# Designing a minibinder for a YbaK domain protein

The target is a YbaK/aminoacyl-tRNA synthetase-associated domain-containing protein from the Microgenomates group.

Target sequence: MSVYEKIIQLLQDNKIEYQSLEHEPTPTCEDSARVRGTSMDMGAKALICFADKKPILIVLPCSTKLDVKSFKNLFGVKDLRFATSDEVTSLTGLQIGAIPPLGNLFGMPTYIEKSLGTNESVAFNAGDRCKSIIMRYSDYERVCGGIIGQYGQAKAN

Starting binder, 65 residues: QGNTFELRATNRAALEILAAIFPRHRRLFRRLARRYEEEGQGFVFTFRREDGRARLVSVDPLPPQ

In silico complex, binder last:
């Protein structure tokens, strides 16, 4: 079962409404927003990092960047780095840009940037750069089981 | 207040992750995770940052969804 099919099964098992889209490959947040007709704020990017050698997934609005120093200070992490492409593939079987914001699918804890929840909906690439899902944020938060906090650098500040 | 931050956990899985992240508060987070399953109660946890460590200073229930 593909990662995309696992996501669809998860949403169907929880009776969650979603919109699925098939499109040309979208390697960037900007490309994804364009093909979906959604805002950058609705788009969720999934960043695989190693926090003191332990893999984690950090989820941010496409309009924000990870505040590495703040994250390290919040959790007492000495070393926080982004996973390489090879490490992403080893952990998920996927390429960068295809990672869904659902660390539970890969046995990784998920950290969700609080400001993602200011939009009613969330959009993401669902295990394939050609396939997107759009769904209600509250449903996403519930099935993900992530830790919500302030991890990103908000543009408005 | 510059030394405080909040983490929100709205289901059992999130509370179990907090138990793993903050082993000093493991019993508390696991107890809350069980209570969430029984009562559907989410929480906001306020931490104070002290010398590179986070100390839990308050637990506030969220309204039912």

The site includes the target's helical Leu74, Phe75 and Glu141, a loop at Gly145 and Gly146, and the following strand at Ile147 and Ile148. The binder lays its first strand alongside Ile148, with its first helix against the neighboring surface.

All structures and binding effects described here are computed, not measured. Each trial makes one or more swaps in the incumbent, the best binder so far.

## Trial 1

Before p.Ala14Phe/p.Arg49Gln goes on the order sheet, is it predicted to hurt binding?

Yes, predicted binding suffers. In the starting binder, helical Ala14 rests on the target's Gly145, and Arg49, in the second strand, lies against the target's Asn73. The variant cannot be placed reliably, so its contacts are unknown. A phenyl ring may crowd the glycine loop, or the shorter glutamine may lose a useful contact. The starting design remains the incumbent.

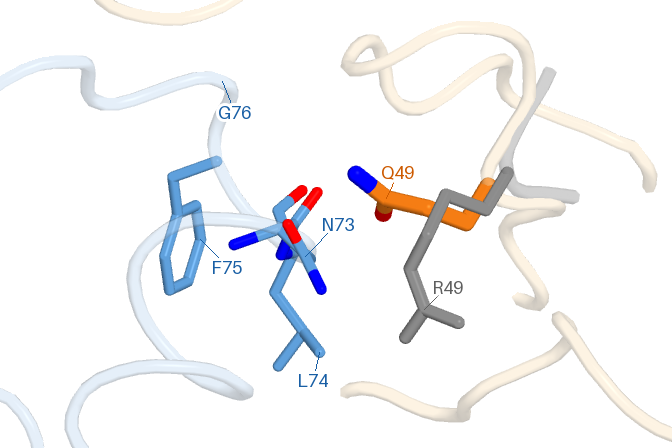
The p.Arg49Gln swap, overlaid on the incumbent's pose near target Asn73, Leu74, Phe75 and Gly76, with the old side chain gray, the new one orange and target residues blue. The close-ups each come from a single predicted structure, whose polar contacts are dashed; only those that persist from model to model count as bonds in the text.

## Trial 2

A basic question: what does p.Thr10Arg/p.Arg53Glu do to predicted affinity?

It raises it. The binder's loop residue Thr10 only grazes the target's Glu141, whereas Arg10 lies against it and forms a salt bridge. The binder's Arg8 gives up its own bridge to that glutamate, and its Gln65 gains a hydrogen bond there. Position 53, in the third strand, has no lasting target contact either way. The rearranged charge pairing may explain the gain, but neither swap is tested alone. Both carry forward.

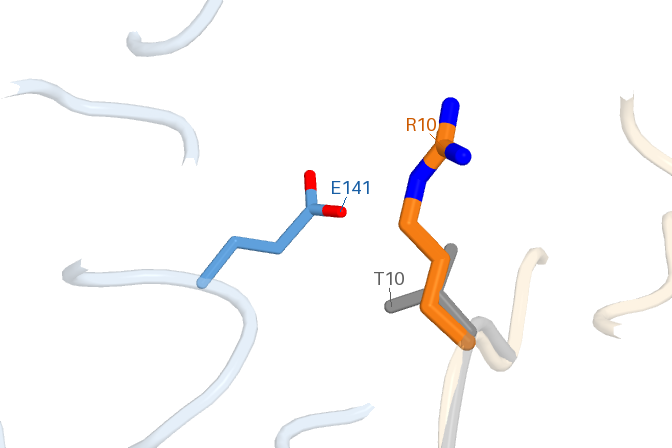
The p.Thr10Arg swap beside target Glu141.

## Trial 3

Does p.Arg8Gln/p.Leu18Phe improve the modelled fit at the interface?

No, predicted binding worsens. Gln8 keeps the backbone hydrogen bonding and packing that Arg8 has with the target's Ile148, and helical Phe18 meets the target's Ile147 just as Leu18 does. The contacts therefore leave the loss unexplained, although the removed charge or the bulkier ring could matter. The incumbent stays.

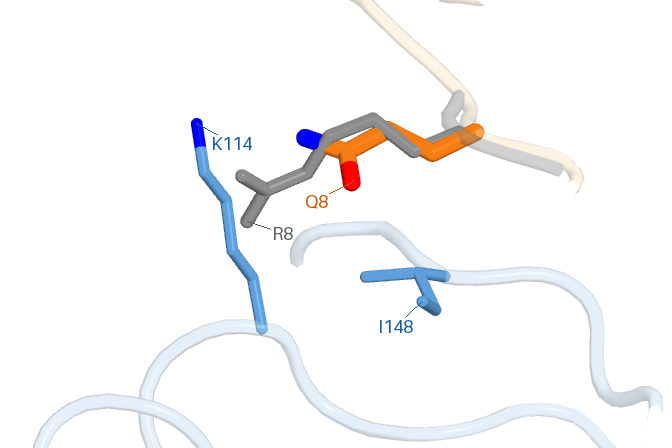
The p.Arg8Gln swap near target Lys114 and Ile148.

## Trial 4

Is p.Arg10Thr/p.Ala54Leu expected to hurt the binder's grip?

Yes, predicted binding falls sharply. Thr10 hardly reaches the target's Glu141, so the salt bridge returns to the binder's Arg8 and the Gln65 hydrogen bond disappears. In the third strand, Leu54 presses on the target's Leu74, which Ala54 only brushes. That added hydrophobic contact either fails to compensate or is itself a strain. Neither swap is kept.

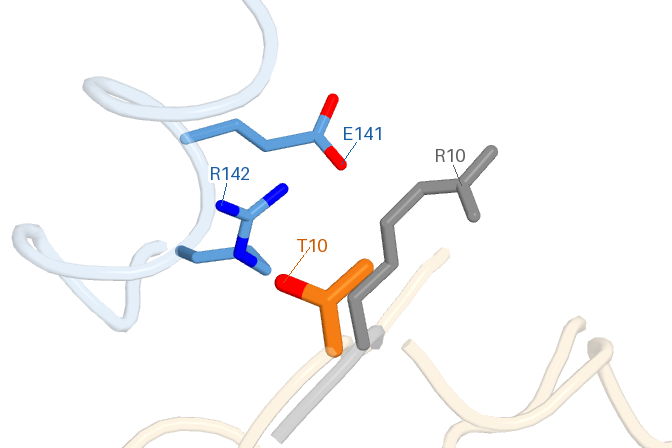
The p.Arg10Thr swap near target Glu141 and Arg142.

## Trial 5

Would ordering p.Phe5Ile mean accepting weaker predicted binding?

Yes, the prediction is weaker. Both side chains reach from the binder's first strand to the target's Leu74. Since this swap stands alone, the loss belongs to position 5: a broad aromatic ring probably covers the leucine better than a smaller, branched side chain. Phe5 stays.

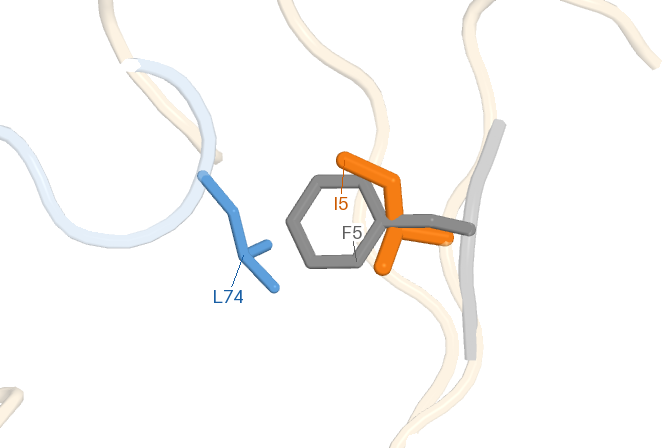
The p.Phe5Ile swap beside target Leu74.

## Trial 6

What happens to computed affinity with p.Ala14Val?

It drops a long way. Ala14 sits against the target's Gly145, but with valine the model finds no dependable binding arrangement. Glycine has no side chain, so a helix can approach its backbone very closely, and even valine's two extra methyl groups may prevent that approach. Valine is also less suited to a helix than alanine. Ala14 stays.

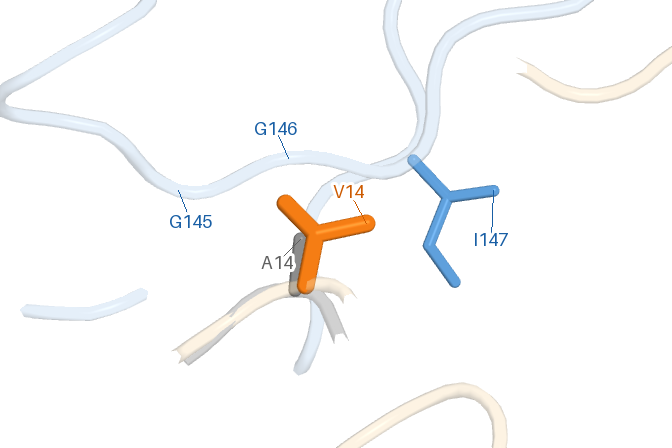
The p.Ala14Val swap near target Gly145, Gly146 and Ile147.

## Trial 7

Is p.Arg8Phe/p.Ile21Phe predicted to make the two surfaces more complementary?

No, modelled binding worsens. Phe8 retains the backbone pairing and packing with the target's Ile148 and adds contact with its Lys114. Helical Phe21 meets the same target residues as Ile21, namely Phe75 and Tyr111.

Elsewhere, the binder's Glu6 gains a salt bridge to Lys114. Its Asn11 moves its hydrogen bond from the backbone of the target's Arg142 to that of Gly145 and settles against that glycine, while Ala14 loses its contact there. The larger rings may shift the helix unfavorably despite the new contacts. The incumbent stands.

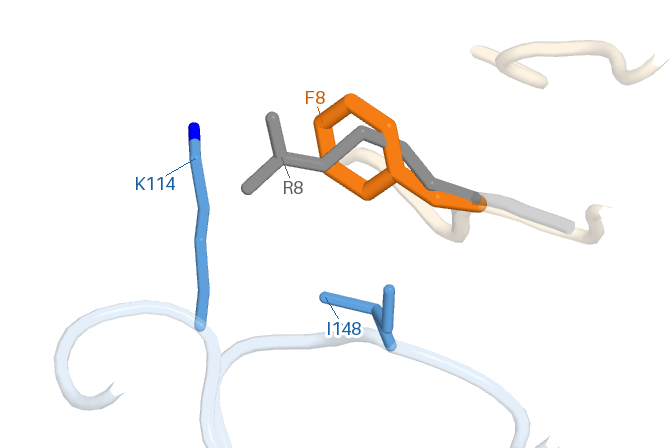
The p.Arg8Phe swap near target Lys114 and Ile148.

## Trial 8

Does p.Phe5Tyr/p.Ala13Asn harm predicted binding?

No, it is essentially unchanged. Tyr5 keeps a ring on the target's Leu74 and adds a hydrogen bond to its backbone. In the helix, Ala13 skims the target's Gly145, and Asn13 merely skims both Cys144 and Gly145. The binder's Ala14 loses its packing on Gly145, so small gains and losses may cancel. The incumbent is retained.

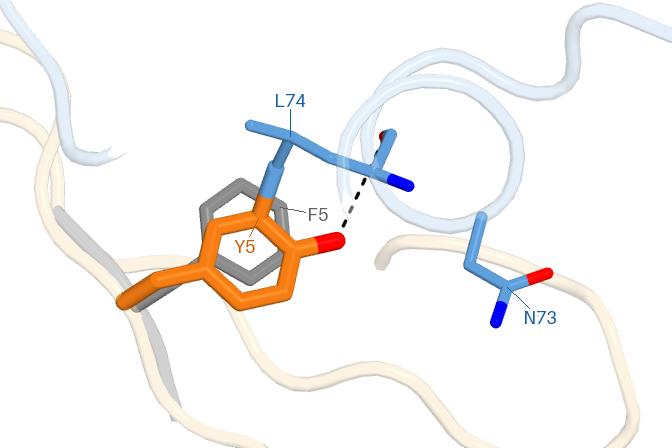
The p.Phe5Tyr swap near target Asn73 and Leu74.

## Trial 9

Before ordering p.Ala13Arg, should we expect it to hurt binding?

No, it is predicted to help. Where Ala13 scarcely meets the target, Arg13 lies against the target's Asn104 and Gly145 and hydrogen bonds to the backbone of Val143 and Cys144. Those residues end a helix, where exposed carbonyl oxygens suit a long, positively charged hydrogen bond donor. That match probably accounts for the gain, and Arg13 joins the incumbent.

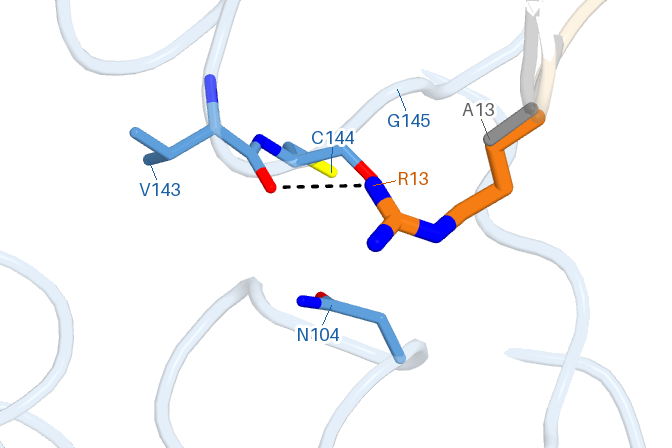
The p.Ala13Arg swap near target Asn104, Val143, Cys144 and Gly145.

## Trial 10

How does p.Arg13Glu/p.Ala14Arg affect predicted affinity?

It reduces it greatly. In the incumbent, Arg13 engages the end of the target's helix, while Ala14 both rests on the target's Gly145 and shares a backbone hydrogen bond with it. The variant has no trustworthy placement. Glutamate would face carbonyl oxygens with a negative charge, and arginine at 14 would need far more room than alanine, so either could be responsible. Both are dropped.

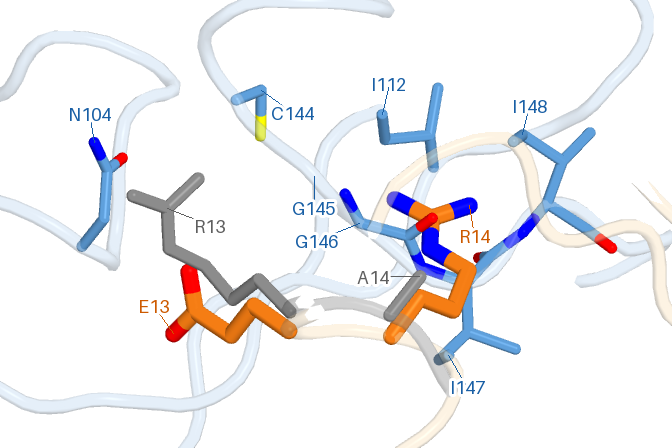
The p.Arg13Glu/p.Ala14Arg swaps, overlaid on the incumbent's pose near target Asn104, Ile112 and Cys144 through Ile148.

## Trial 11

Does p.Arg13Met/p.Ala14Glu give a better modelled match to the target?

No, predicted binding is much worse, and the binder's position is again uncertain. Methionine cannot donate arginine's hydrogen bonds to the target's Val143 and Cys144, and glutamate brings bulk and charge to the close contact at Gly145. Enlarging position 14 has now gone badly with either charge, which suggests a problem of size. The incumbent is unchanged.

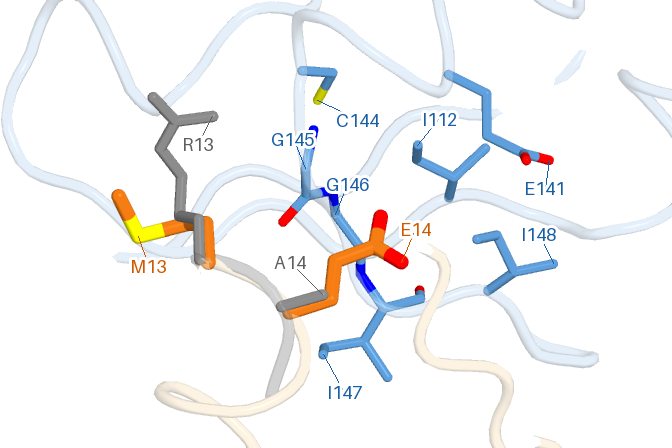
The p.Arg13Met/p.Ala14Glu swaps, overlaid on the incumbent's pose near target Ile112, Glu141 and Cys144 through Ile148.

## Trial 12

Is binding predicted to suffer with p.Ala14Tyr/p.Ile17Val?

Yes, it is predicted to weaken, and the binder adopts a different pose. Ala14 sits on the target's Gly145 and Ile17, one helical turn along, on its Pro109 and Ile147. Neither Tyr14 nor Val17 keeps a consistent target contact. Tyrosine may push the helix away, while valine offers less hydrophobic surface to hold it. Neither is adopted.

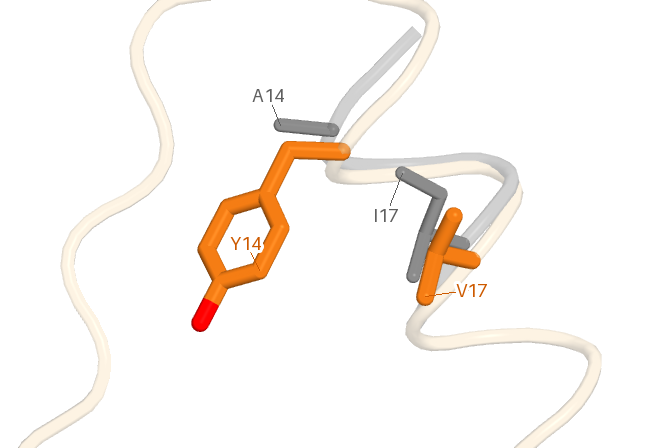
The p.Ala14Tyr/p.Ile17Val swaps, with the incumbent overlaid on the variant's pose.

## Trial 13

If p.Gly2Asp/p.Leu18Met goes on the order sheet, does predicted binding pay a price?

No, it actually improves. Position 2, in the binder's opening loop, has no stable target contact as glycine or aspartate. Met18 lies on the target's Ile147, as Leu18 does. Flexible methionine may fit that surface more comfortably, but the contacts do not reveal which swap helps or why. Both enter the incumbent.

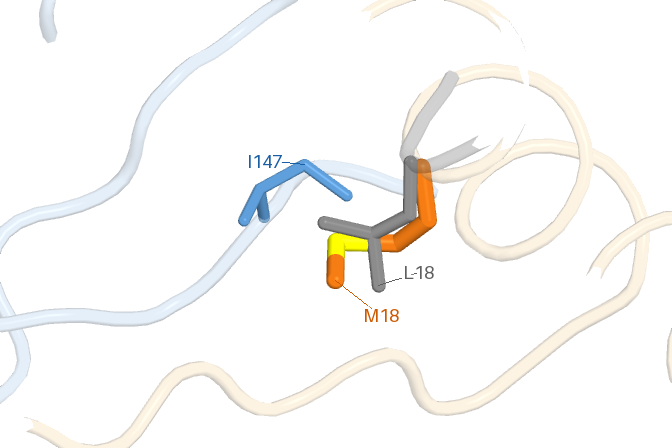
The p.Leu18Met swap beside target Ile147.

## Trial 14

What does p.Ala9Pro do to modelled affinity?

It lowers it severely. Ala9, at the end of the binder's first strand, lightly touches the target's Ile147. With Pro9 that touch is gone and the binder sits differently. Proline restricts the backbone and lacks an amide hydrogen, which may be disruptive in this setting, between the strand-pairing Arg8 and the salt-bridging Arg10. The incumbent holds.

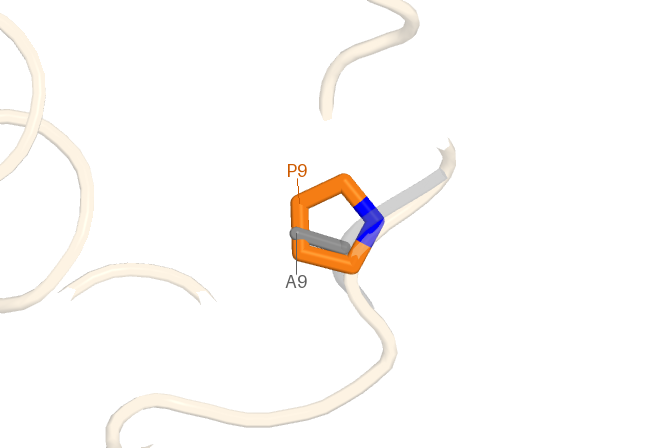
The p.Ala9Pro swap, with the incumbent overlaid on the variant's pose.

## Trial 15

Does p.Ala9Pro/p.Arg10Thr improve predicted complementarity?

Yes, modelled binding improves. Pro9 only brushes the target's Gly146 and Ile147. Thr10 gives up arginine's salt bridge but nestles against the target's Glu141 and Ile148, hydrogen bonds to the backbone of Glu141 and Gly146, and pairs its own backbone with Gly146.

The binder's Arg8 recovers the salt bridge to Glu141, and Ala14 gains packing on Gly146 while losing its backbone hydrogen bond to Gly145. Arg13 loses its hold on Cys144 and Gly145.

This variant differs from trial 14 only at position 10, so threonine is what turns the proline design into a gain. Yet Thr10 hardly touches the target in trial 4, next to Ala9. Proline probably shapes the turn so that the small hydroxyl side chain can reach the target's backbone. Both swaps carry forward.

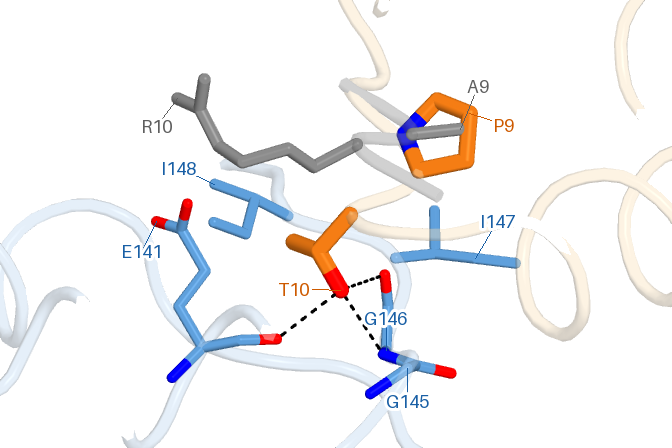
The p.Ala9Pro/p.Arg10Thr swaps near target Glu141 and Gly145 through Ile148.

## Trial 16

Does p.Pro9Leu/p.Arg49His hurt computed binding?

Yes, badly, and no reliable complex emerges. In the incumbent, Pro9 lightly meets the target's Gly146 and Ile147, while Arg49 lies on its Asn73 and hydrogen bonds to the backbone of Asn73 and Leu74. Leucine may relax the turn that positions Thr10, and histidine may be too short to replace arginine. Their effects cannot be separated, and neither is kept.

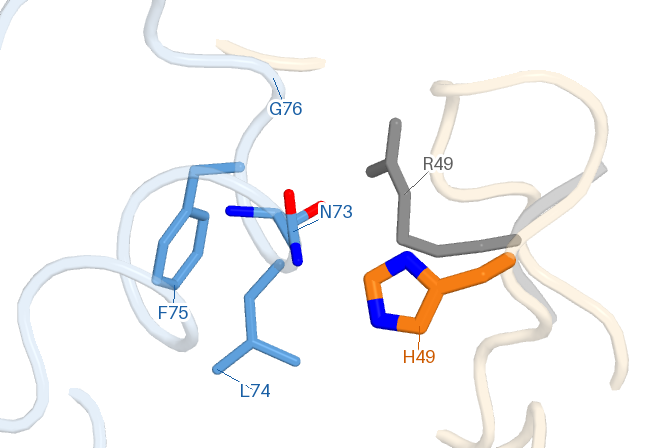
The p.Arg49His swap, overlaid on the incumbent's pose near target Asn73, Leu74, Phe75 and Gly76.

## Trial 17

Before ordering p.Arg13Leu, should we expect a loss of binding?

No, it is predicted to be essentially neutral. In this incumbent, Arg13 only grazes the target's Asn104 and Cys144, whereas Leu13 rests on Asn104 and Gly145. Arginine's earlier advantage seems to depend on backbone hydrogen bonds that have faded since the turn changed. Arg13 stays.

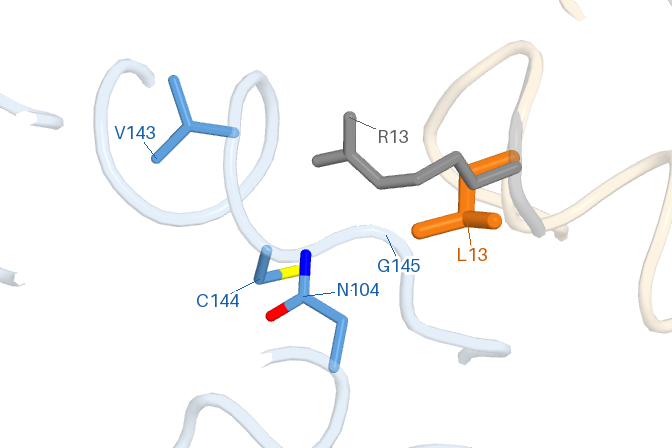
The p.Arg13Leu swap near target Asn104, Val143, Cys144 and Gly145.

## The best design and what the target favors

The best design comes from trial 15. It carries p.Gly2Asp/p.Ala9Pro/p.Ala13Arg/p.Leu18Met/p.Arg53Glu, with position 10 back at its original threonine. It is predicted to bind far better than the start, through a confidently modelled interface.

Final sequence: QDNTFELRPTNRRALEIMAAIFPRHRRLFRRLARRYEEEGQGFVFTFRREDGEARLVSVDPLPPQ

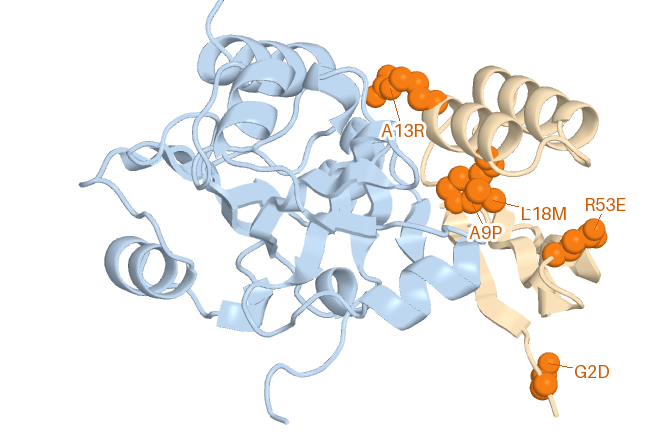
The whole final complex, with the target pale blue, the binder pale orange and side chains that differ from the start shown as orange spheres.

The predictions favor a binder that follows the target's backbone closely. Arg8 pairs with the target's Ile148 and bridges to Glu141. Pro9 and Thr10 work as a unit beside Glu141 and Gly146, and Asn11 hydrogen bonds to the backbone of Arg142. Binder position 14 is best left as alanine against the two glycines, since every variant with a larger residue there fares worse.

Hydrophobic side chains carry the rest of the modelled interface. The binder's position 5 favors an aromatic ring on the target's Leu74. Its Leu7, Ile17, Met18, Ile21 and Phe22 together cover the target's Phe75, Pro109, Tyr111 and Ile147. Arg49 supplies a long donor to the backbone of Asn73 and Leu74, though its contribution is never isolated. Position 13 is more forgiving, accepting arginine or leucine in the final setting.

The predictions argue against bulk at binder position 14, isoleucine at 5, and Pro9 beside Arg10. On weaker evidence from paired swaps, they also discourage replacing Arg8 or Arg49, shortening Ile17, placing phenylalanine at 18 or 21, or enlarging Ala54.